# Nanobody Mutations at the Surface of a MerR Family Regulator

The target is a MerR family transcriptional regulator from Polaribacter, possibly a single domain of it.

Target sequence: MEYNIIASPLANSTYLQNIDYLEMHWSEKEVINFITKVSDIIIILKLSPETFKKWEKDKTIHKVEVLKQITLYYQIATKDVELLLFFNNLQDPNKLNEFLQ

Starting nanobody, numbered sequentially along the chain: QVQLQESGGGLVQAGGSLRLSCAAAGRTYRVQIMGWFRQAPGKEREFVGTMNLIGGDTYYADSVKGRFIISRDNAKNTVYLQMNSLKPEDTAVYYCAAGHNLATSSEEYYYWGQGTQVTVSS

In silico complex, binder last:
């Protein structure tokens, strides 16, 4: 079974914000690495979305480290995987709870 | 951060062909999709087709399938729209756009060119 990938508005905005962060504070090479790893993860999610760990605070949410600095949070529905946000791990961790409740 | 410039527009007779180019400059590593939109006078802008720059997959609006072909030249950061079997209904300003694609059925386009006019006479 192949899942449809849906990106929330927050996932789209945090994807771009993390690209800006990597470009400003790291390198063009890290931007390319991030984009490539996200693409690879999405391929996995289409076929095997249960592959990655559940988030301890809400077991309906999964998480996957894209880079050491950036984690993707997502949920699995019947035929869909919803990308929730790309969290920069160097941010205040309380912001994660605010975004995801 | 990314600048897009279309070229290759012009006047062509129905049944003819035309190739548009979109040259990307700047921080081109930020984009994952490049596509084409068009807008005829008095109408809303409509999707024409797009290419995923990772892997090269393309897809098109039904109105242009089989007639229009998107290709690229990675050495020049350039995407092309080959338009064949042109009809008067294809008359429009054609825009190049670039962005990302996180979702199966949704694209986000953040960078836009200025447009190039295509006129198809009968």
């Amino acid at each position: 079974m192949e899942y449809n990938i849906i990106a929330s508005p927050l996932a789209n905005s945090t994807y771009l914000q993390n690209i800006d962060y990597l470009e400003m504070h790291w390198s063009e090479k890290e931007v390319i690495n991030f984009i490539t790893k996200v693409s690879d993860i999405i391929i996995i999610l289409k076929l095997s979305p249960e592959t990655f760990k559940k988030w301890e605070k809400d077991k309906t949410i999964h998480k996957v480290e894209v880079l050491k600095q950036i984690t993707l949070y997502y949920q699995i529905a019947t035929k869909d995987v919803e990308l929730l946000l790309f969290f920069n791990n160097l941010q205040d961790p309380n912001k994660l709870n605010e975004f995801l409740q | 951060q990314v600048q897009l410039q279309e070229s290759g527009g012009g006047l062509v007779q129905a049944g003819g062909s035309l190739r548009l180019s979109c040259a990307a400059a700047g921080r081109t590593y930020r984009v994952q999709i490049m596509g084409w939109f068009r807008q005829a006078p008095g109408k809303e802008r409509e999707f024409v087709g797009t290419m995923n720059l990772i892997g090269g997959d393309t897809y098109y609006a039904d109105s242009v399938k089989g007639r229009f072909i998107i290709s690229r030249d990675n050495a020049k950061n350039t995407v092309y729209l080959q338009m064949n079997s042109l009809k008067p209904e294809d008359t429009a300003v054609y825009y190049c756009a670039a962005g990302h694609n996180l979702a199966t059925s949704s694209e986000e386009y953040y960078y836009w060119g200025q447009g190039t006019q295509v006129t198809v006479s009968s």

All structures and effects on binding described here are a model's predictions, plausible but never measured.

## CDR3 and its neighboring loops

The first candidate combines Arg27Gln in CDR1 with Leu102Phe and Tyr110Arg in CDR3. In the starting design, which is the initial baseline, Arg27 forms a salt bridge with target Glu23, Leu102 lies against target Ala7, Asn12, Tyr15 and Phe86, and Tyr110 rests on target Leu16. Predicted affinity falls sharply. The model cannot place this nanobody reliably; the lost charge pair and the altered hydrophobic contacts could each contribute.

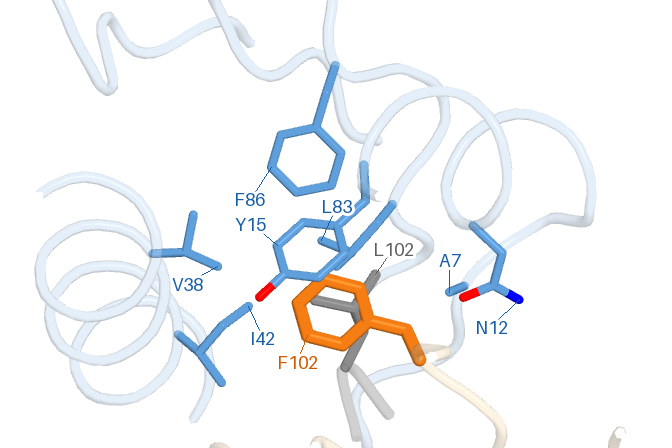
Leu102Phe near target Ala7, Asn12, Tyr15 and Phe86, with the old side chain gray, the new one orange and target residues blue. Here and below, any dashes link polar atoms that lie close in one sampled model; some don't hold up in repeat predictions, and the text doesn't count them.

Gly55His in CDR2 comes with Gly99Trp and Asn101Glu in CDR3, all at positions without a stable target contact. The combination is predicted to improve binding and becomes the baseline. His55 and Glu101 both hydrogen bond to target Ser39 and lie against target Ile43 and Ile42, respectively, while Trp99 makes no lasting contact. The nanobody also shifts, with Arg27 gaining a salt bridge to target Asp20 and Arg30 losing one to target Glu23. Wider coverage of the Ser39 helix plausibly explains the gain, though no mutation can be credited individually.

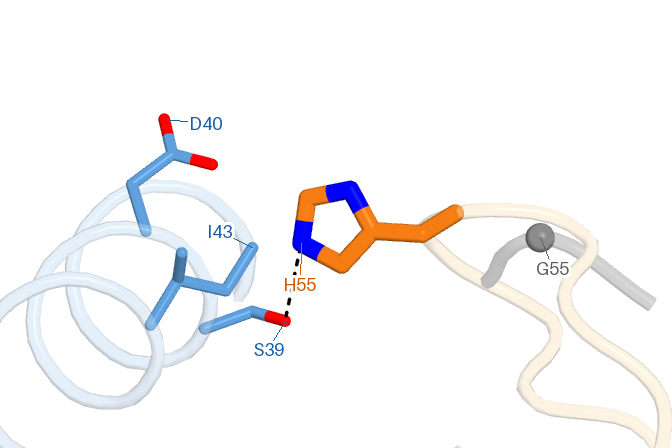
Gly55His with target Ser39, Asp40 and Ile43.

Thr104Gly removes a CDR3 side chain that, in the shifted pose, has no consistent contact with the target. This candidate outperforms the baseline in silico and replaces it. Gly104 forms no stable contact either, so the contacts offer no explanation; added backbone freedom may help the loop settle.

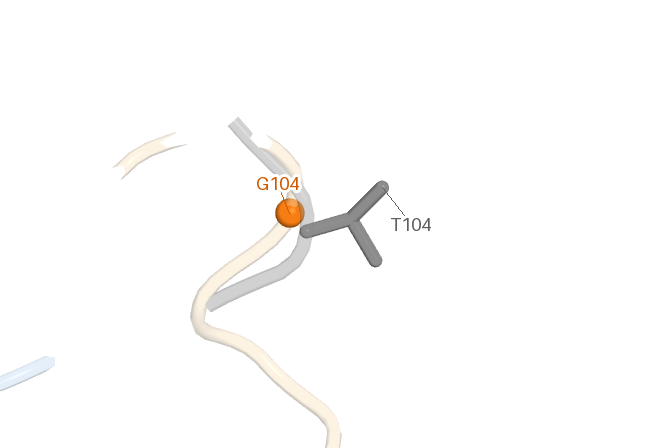
Thr104Gly, with no target residue near enough to be drawn.

The next candidate carries Ile54Leu, Leu102Arg and Tyr109Gly. In the baseline, Ile54 touches target Ile35 and Ser39, Leu102 sits among target Ala7, Tyr15, Ile42, Leu83 and Phe86, and Tyr109 covers target Asn12 and Leu16. A large predicted loss follows, with no dependable pose. Placing a charge in the mostly nonpolar surroundings of Leu102 is a likely cause, although it is not tested separately.

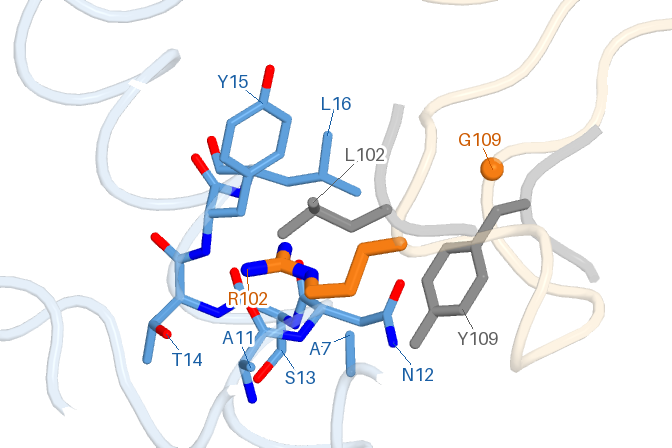
Leu102Arg and Tyr109Gly, overlaid on the baseline pose near target Ala7, Asn12, Tyr15 and Leu16.

## CDR1 and the flanking contacts

Arg27Gln and Tyr29Arg alter CDR1, alongside Ala103Gly in CDR3. Arg27 pairs with target Asp20 and Glu23, Tyr29 leans on target Glu28 and Val31, and Ala103 only grazes target Asn12. Together they are predicted to weaken binding severely, and the placement becomes uncertain. Despite the acidic residues nearby, an arginine at position 29 apparently cannot make up for what is removed.

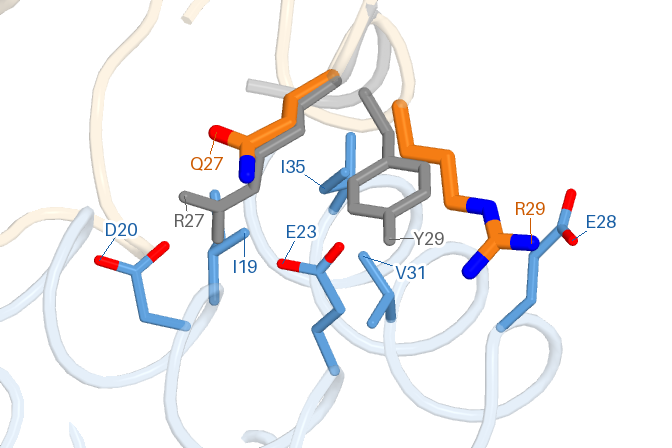
Tyr29Arg and Arg27Gln, superimposed on the baseline pose beside target Asp20, Glu23, Glu28 and Val31.

Gly56Asp adds a negative charge at a CDR2 position with no regular target contact. Predicted affinity is essentially unchanged, and the baseline stays. Asp56 likewise finds no partner, which suggests that it lies outside the interface.

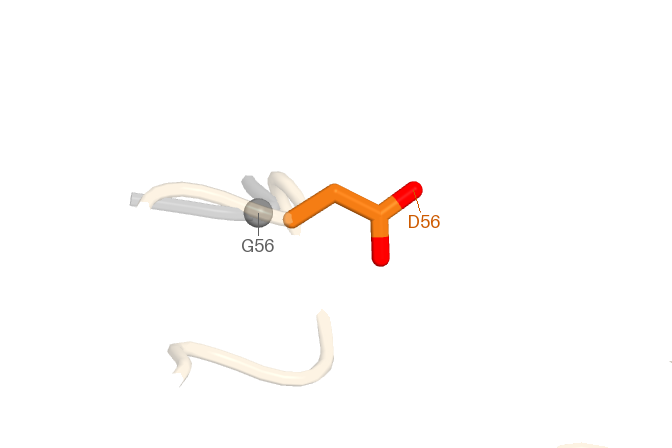
Gly56Asp, with no target residue within drawing range.

Tyr29Asn, His100Tyr and Tyr109Phe change three ring-bearing side chains. Tyr29 contacts target Glu28 and Val31; His100 hydrogen bonds to target Asn12 and rests on target Tyr15 and Leu16; Tyr109 also meets target Asn12 and Leu16. The candidate underperforms badly in silico and yields no trustworthy complex. Asparagine may be too small to replace the ring at position 29, and tyrosine may crowd position 100.

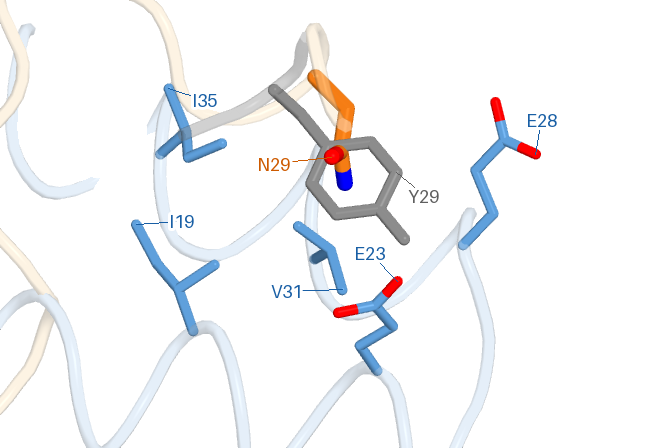
Tyr29Asn, laid over the baseline pose near target Glu23, Glu28 and Val31.

Gly56Asp returns with the CDR1 mutations Gln32Ala and Ile33Phe. Of the original residues, only Gln32 engages the target consistently, hydrogen bonding to its Tyr15 and touching its Ile35. Predicted affinity rises, and all three mutations enter the baseline. Ala32 just brushes target Ile35, while Phe33 and Asp56 have no stable contacts. Arg30 regains target Ile19 and its salt bridge to target Glu23, whereas Arg27 gives up target Asp20 and His100 loses its hydrogen bond to target Asn12. Since Gly56Asp was neutral alone, the gain probably arises in CDR1, perhaps through better seating of the loop.

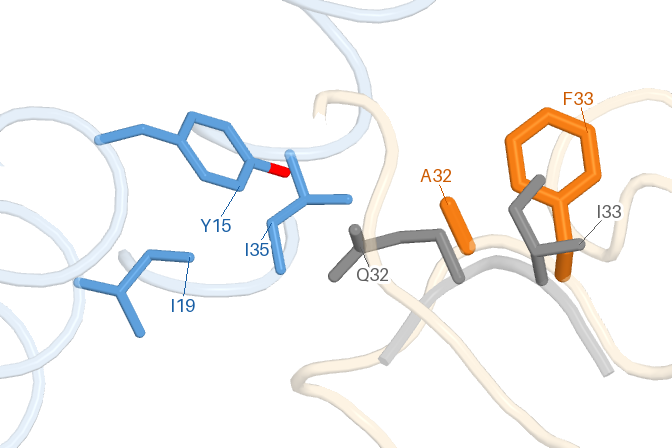
Gln32Ala and Ile33Phe near target Tyr15, Ile19 and Ile35.

## Around the target's Ser39 helix

Ile54Leu is now paired with His100Asp and Glu101Tyr. Ile54 lies on target Thr36 and Ser39, His100 on target Tyr15 and Leu16, and Glu101 hydrogen bonds to target Ser39 while touching target Ile42. The set is predicted to impair binding substantially. Leu54 moves to target Ile35, Asp100 keeps only target Tyr15, and Tyr101 contacts target Val38, Ser39 and Ile42 without the hydrogen bond. His55 also loses target Asp40 and Ile43, and Leu102 loses target Ala7, suggesting a general loosening of the fit.

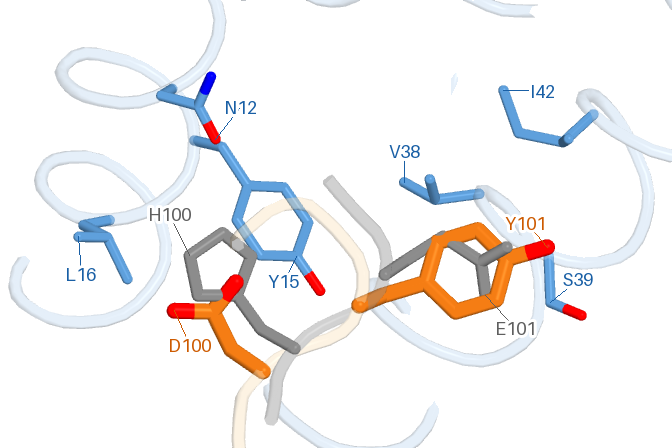
Glu101Tyr and His100Asp with target Tyr15, Leu16, Ser39 and Ile42.

Another candidate joins Glu101Tyr to Arg30Gln and the CDR2 mutation Asn52Thr. Arg30 bridges target Asp20 and Glu23 and lies on target Ile19, Asn52 skims target Ser39, and Glu101 hydrogen bonds to that serine. The predicted loss is large, and no reliable binding mode emerges. Neutral glutamine cannot form the salt bridges, so polar contacts probably suffer on both sides of the interface.

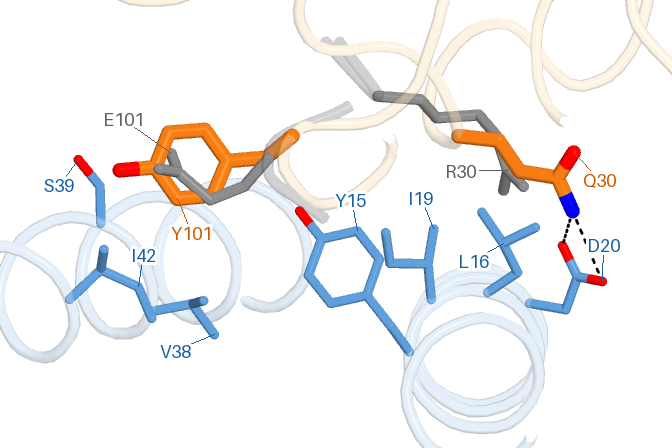
Arg30Gln and Glu101Tyr near target Ile19, Asp20, Ser39 and Ile42.

## The sites of binder positions 29 and 102

Tyr29Gly is tested with Glu101Arg and Ala103Arg. In this baseline, Tyr29 hydrogen bonds to target Glu23 and nestles against target Glu28, Val31 and Ile32. Glu101 contacts target Ser39 and Ile42, and Ala103 sits at the edge of target Asn12. Predicted affinity falls steeply, leaving the pose unresolved. Glycine supplies none of the tyrosine's contacts, and the arginines may add unwelcome bulk and charge to CDR3.

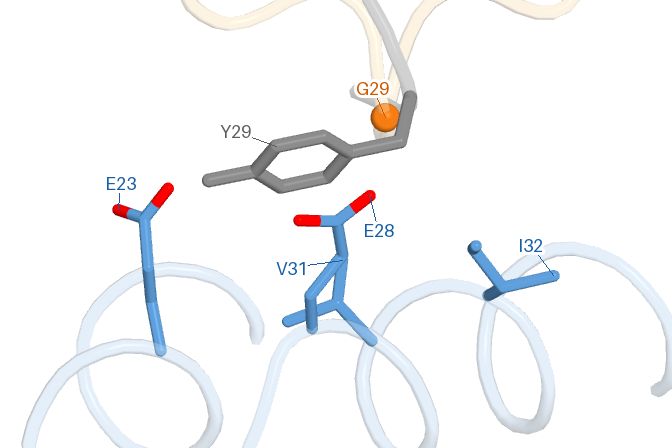
Tyr29Gly, overlaid on the baseline pose with target Glu23, Glu28, Val31 and Ile32.

Tyr29Phe, Ile54Val and Leu102Glu follow. Tyr29 bonds to target Glu23, and Ile54 touches target Thr36 and Ser39. Leu102 fits among target Ala7, Ala11, Asn12, Tyr15, Leu83 and Phe86, with a backbone hydrogen bond to that asparagine. This candidate is predicted to weaken binding greatly, and the model settles on no convincing arrangement. Burying a carboxylate in the leucine's place would be costly and may be the main difficulty.

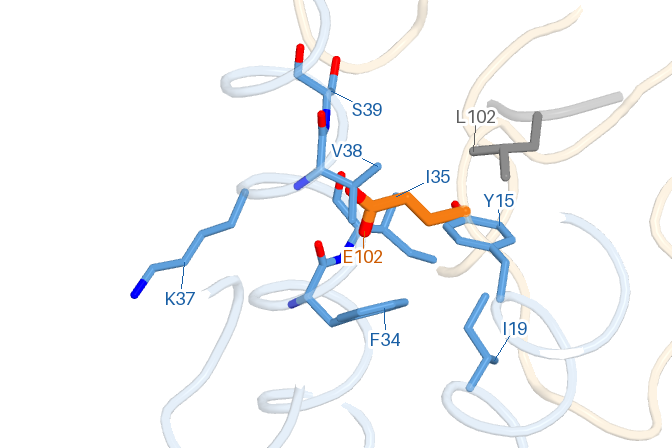
Leu102Glu, superimposed on the baseline pose near target Tyr15, Ile35, Val38 and Ser39.

Arg27His, Tyr29Ile and Leu102Trp replace the two residues that respectively form a salt bridge and a hydrogen bond with target Glu23, along with the leucine beside target Tyr15 and Phe86. In silico, the candidate underperforms by a wide margin, and its position on the target is doubtful. Histidine is mostly neutral, isoleucine has no hydrogen-bonding side chain, and tryptophan may be too large for the leucine's site.

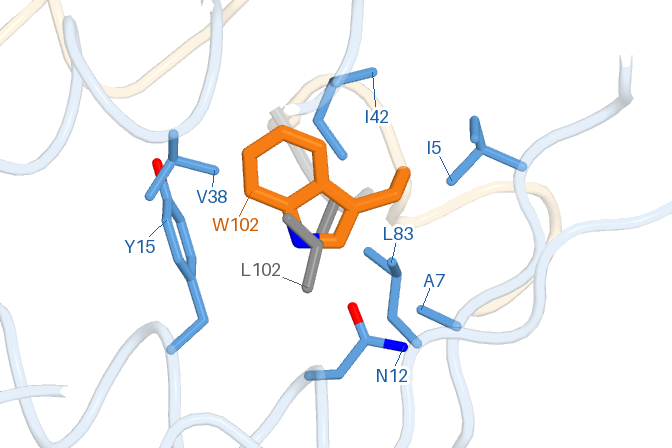
Leu102Trp among target Ala7, Asn12, Tyr15 and Leu83.

Tyr29Phe and Tyr109Phe remove the hydroxyls from tyrosines contacting target Glu23 and Leu16, respectively, while Leu102Gln puts an amide where leucine meets target Leu83 and Phe86. The result is a large predicted loss without a credible pose. Glutamine is close to leucine in size, so its polarity may be at fault, although the missing hydroxyls could also matter.

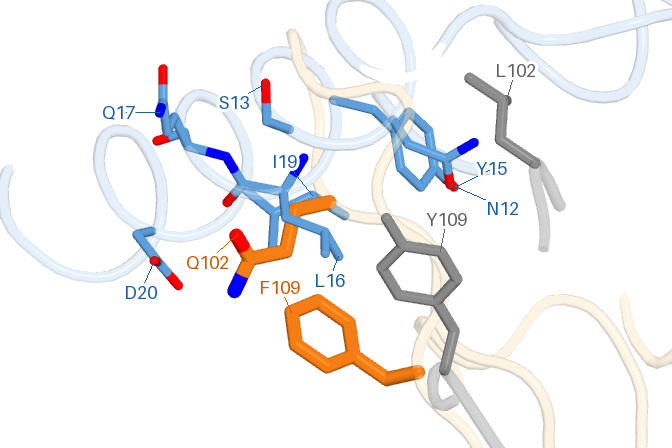
Leu102Gln and Tyr109Phe, laid over the baseline pose near target Asn12, Tyr15 and Leu16.

Tyr29Phe alone isolates the hydroxyl of the ring that sits among target Glu23, Glu28, Val31 and Ile32. It is predicted to impair binding, though less than the combinations containing it. Phe29 keeps the other contacts but loses target Ile32 and the hydrogen bond to target Glu23, while Arg27 gains a salt bridge to target Asp20. The hydroxyl appears to help hold the ring in place.

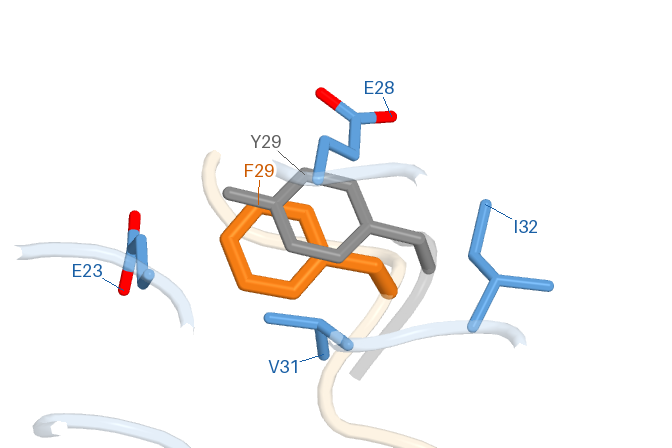
Tyr29Phe with target Glu23, Glu28, Val31 and Ile32.

Arg27His accompanies Glu101Trp and Leu102Tyr. The original residues provide a salt bridge to target Glu23, a hydrogen bond to target Ser39 and packing around target Tyr15, respectively. Predicted affinity falls heavily. His27 scarcely reaches target Glu23, and CDR3 rearranges: Trp101 hydrogen bonds to target Asn12 and lies against target Tyr15, Val38, Leu83 and Phe86, while Tyr102 touches only target Ile42. Filling the leucine's site from a neighboring position seems not to offset the lost interactions.

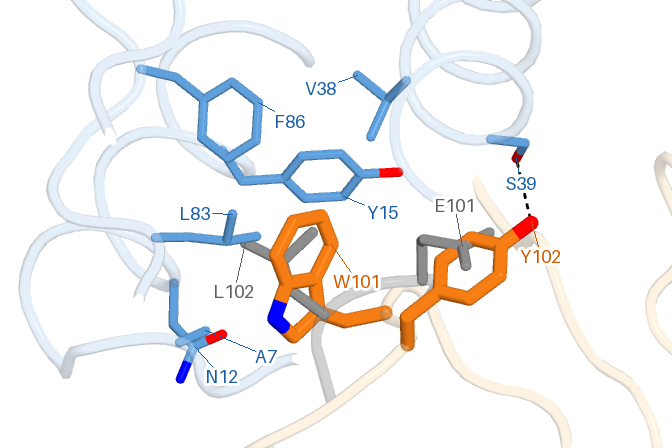
Leu102Tyr and Glu101Trp near target Asn12, Tyr15, Leu83 and Phe86.

## Across the three loops

Arg27Gln, Ile54Phe and Ala103Leu place one mutation in each loop. Arg27 pairs with target Glu23, Ile54 rests on target Thr36 and Ser39, and Ala103 makes marginal contact with target Asn12. The candidate is predicted to weaken binding considerably. Gln27 hydrogen bonds to target Glu23, Phe54 meets target Ile35 and Thr36, and Leu103 reaches target Asn12 and Leu16. However, Leu102 loses its packing against target Ala7, Ala11 and Asn12, so the added bulk may partly unseat it.

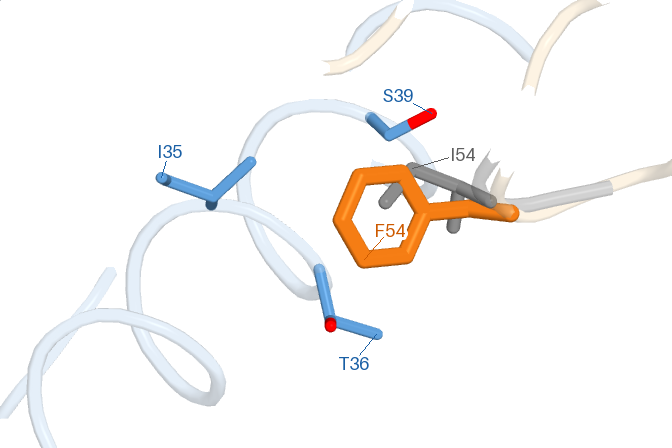
Ile54Phe beside target Ile35, Thr36 and Ser39.

Tyr109Thr shortens the CDR3 side chain covering target Asn12 and Leu16. The candidate performs about as well as the baseline in silico and is not carried forward. Thr109 has no persistent contact, and Glu101 loses its hydrogen bond to target Ser39. Neither that bond nor the ring at position 109 therefore appears essential.

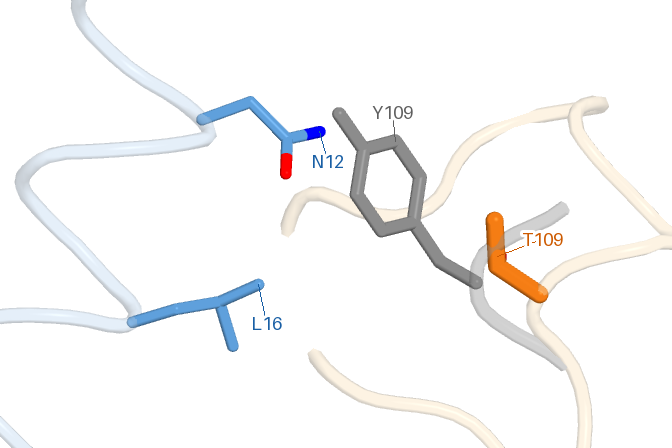
Tyr109Thr with target Asn12 and Leu16.

Tyr29Glu substitutes an acid for the ring that hydrogen bonds to target Glu23 and contacts target Glu28, Val31 and Ile32. This single mutation brings a large predicted loss, and the nanobody can no longer be placed with confidence. Losing the ring probably removes important packing, with repulsion from the target's glutamates adding to the cost.

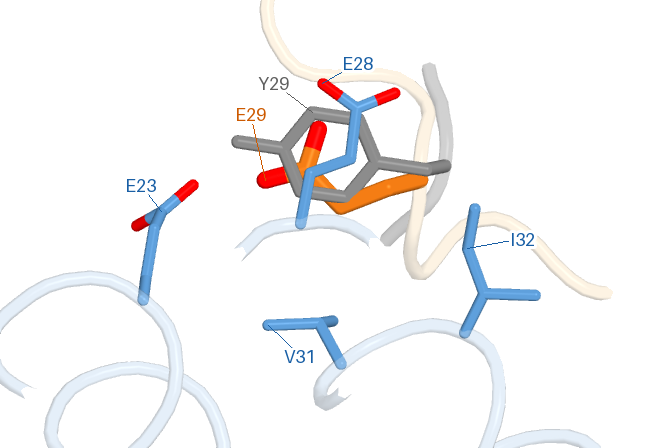
Tyr29Glu, overlaid on the baseline pose among target Glu23, Glu28, Val31 and Ile32.

## What the predictions favor

The best design carries Gln32Ala, Ile33Phe, Gly55His, Gly56Asp, Gly99Trp, Asn101Glu and Thr104Gly. It far outperforms the starting nanobody in silico, and its interface is modelled with confidence.

Final sequence: QVQLQESGGGLVQAGGSLRLSCAAAGRTYRVAFMGWFRQAPGKEREFVGTMNLIHDDTYYADSVKGRFIISRDNAKNTVYLQMNSLKPEDTAVYYCAAWHELAGSSEEYYYWGQGTQVTVSS

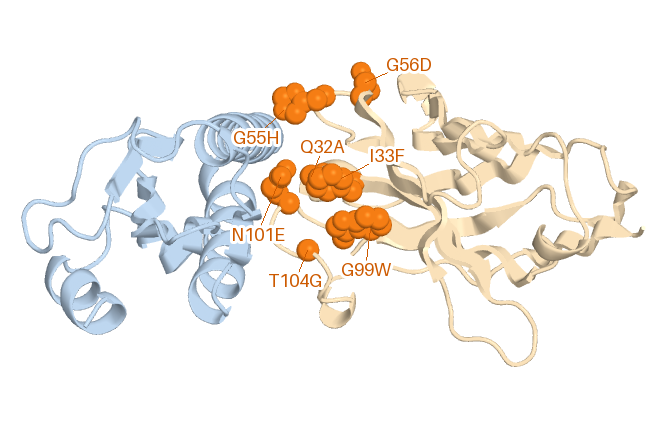
The whole final complex, with the target pale blue, the binder pale orange and side chains that differ from the start as orange spheres.

The predictions most clearly favor tyrosine at binder position 29, with its ring against target Val31 and Ile32 and its hydroxyl bonded to target Glu23. Beside it, arginines at positions 27 and 30 complement the acidic patch formed by target Asp20 and Glu23. In CDR3, they favor a medium-sized hydrophobic residue, leucine, at position 102, among target Ala7, Tyr15, Leu83 and Phe86. Every candidate replacing that leucine or either arginine shows a large predicted loss, although each also carries other mutations.

Along the target's Ser39 helix, the favored arrangement is a compact, nonpolar Ile54 with His55 and Glu101, which combine hydrogen bonding with packing on the target's isoleucines. Binder His100 covers target Tyr15 and Leu16. Glycine is preferred at position 104, while positions 56 and 109 tolerate the substitutions tested alone.

The predictions argue against removing the ring or hydroxyl at position 29, or putting an acid there. More tentatively, they disfavor neutralizing the CDR1 arginines, placing charged, polar or aromatic side chains at position 102, and adding bulk at the neighboring positions 101 and 103.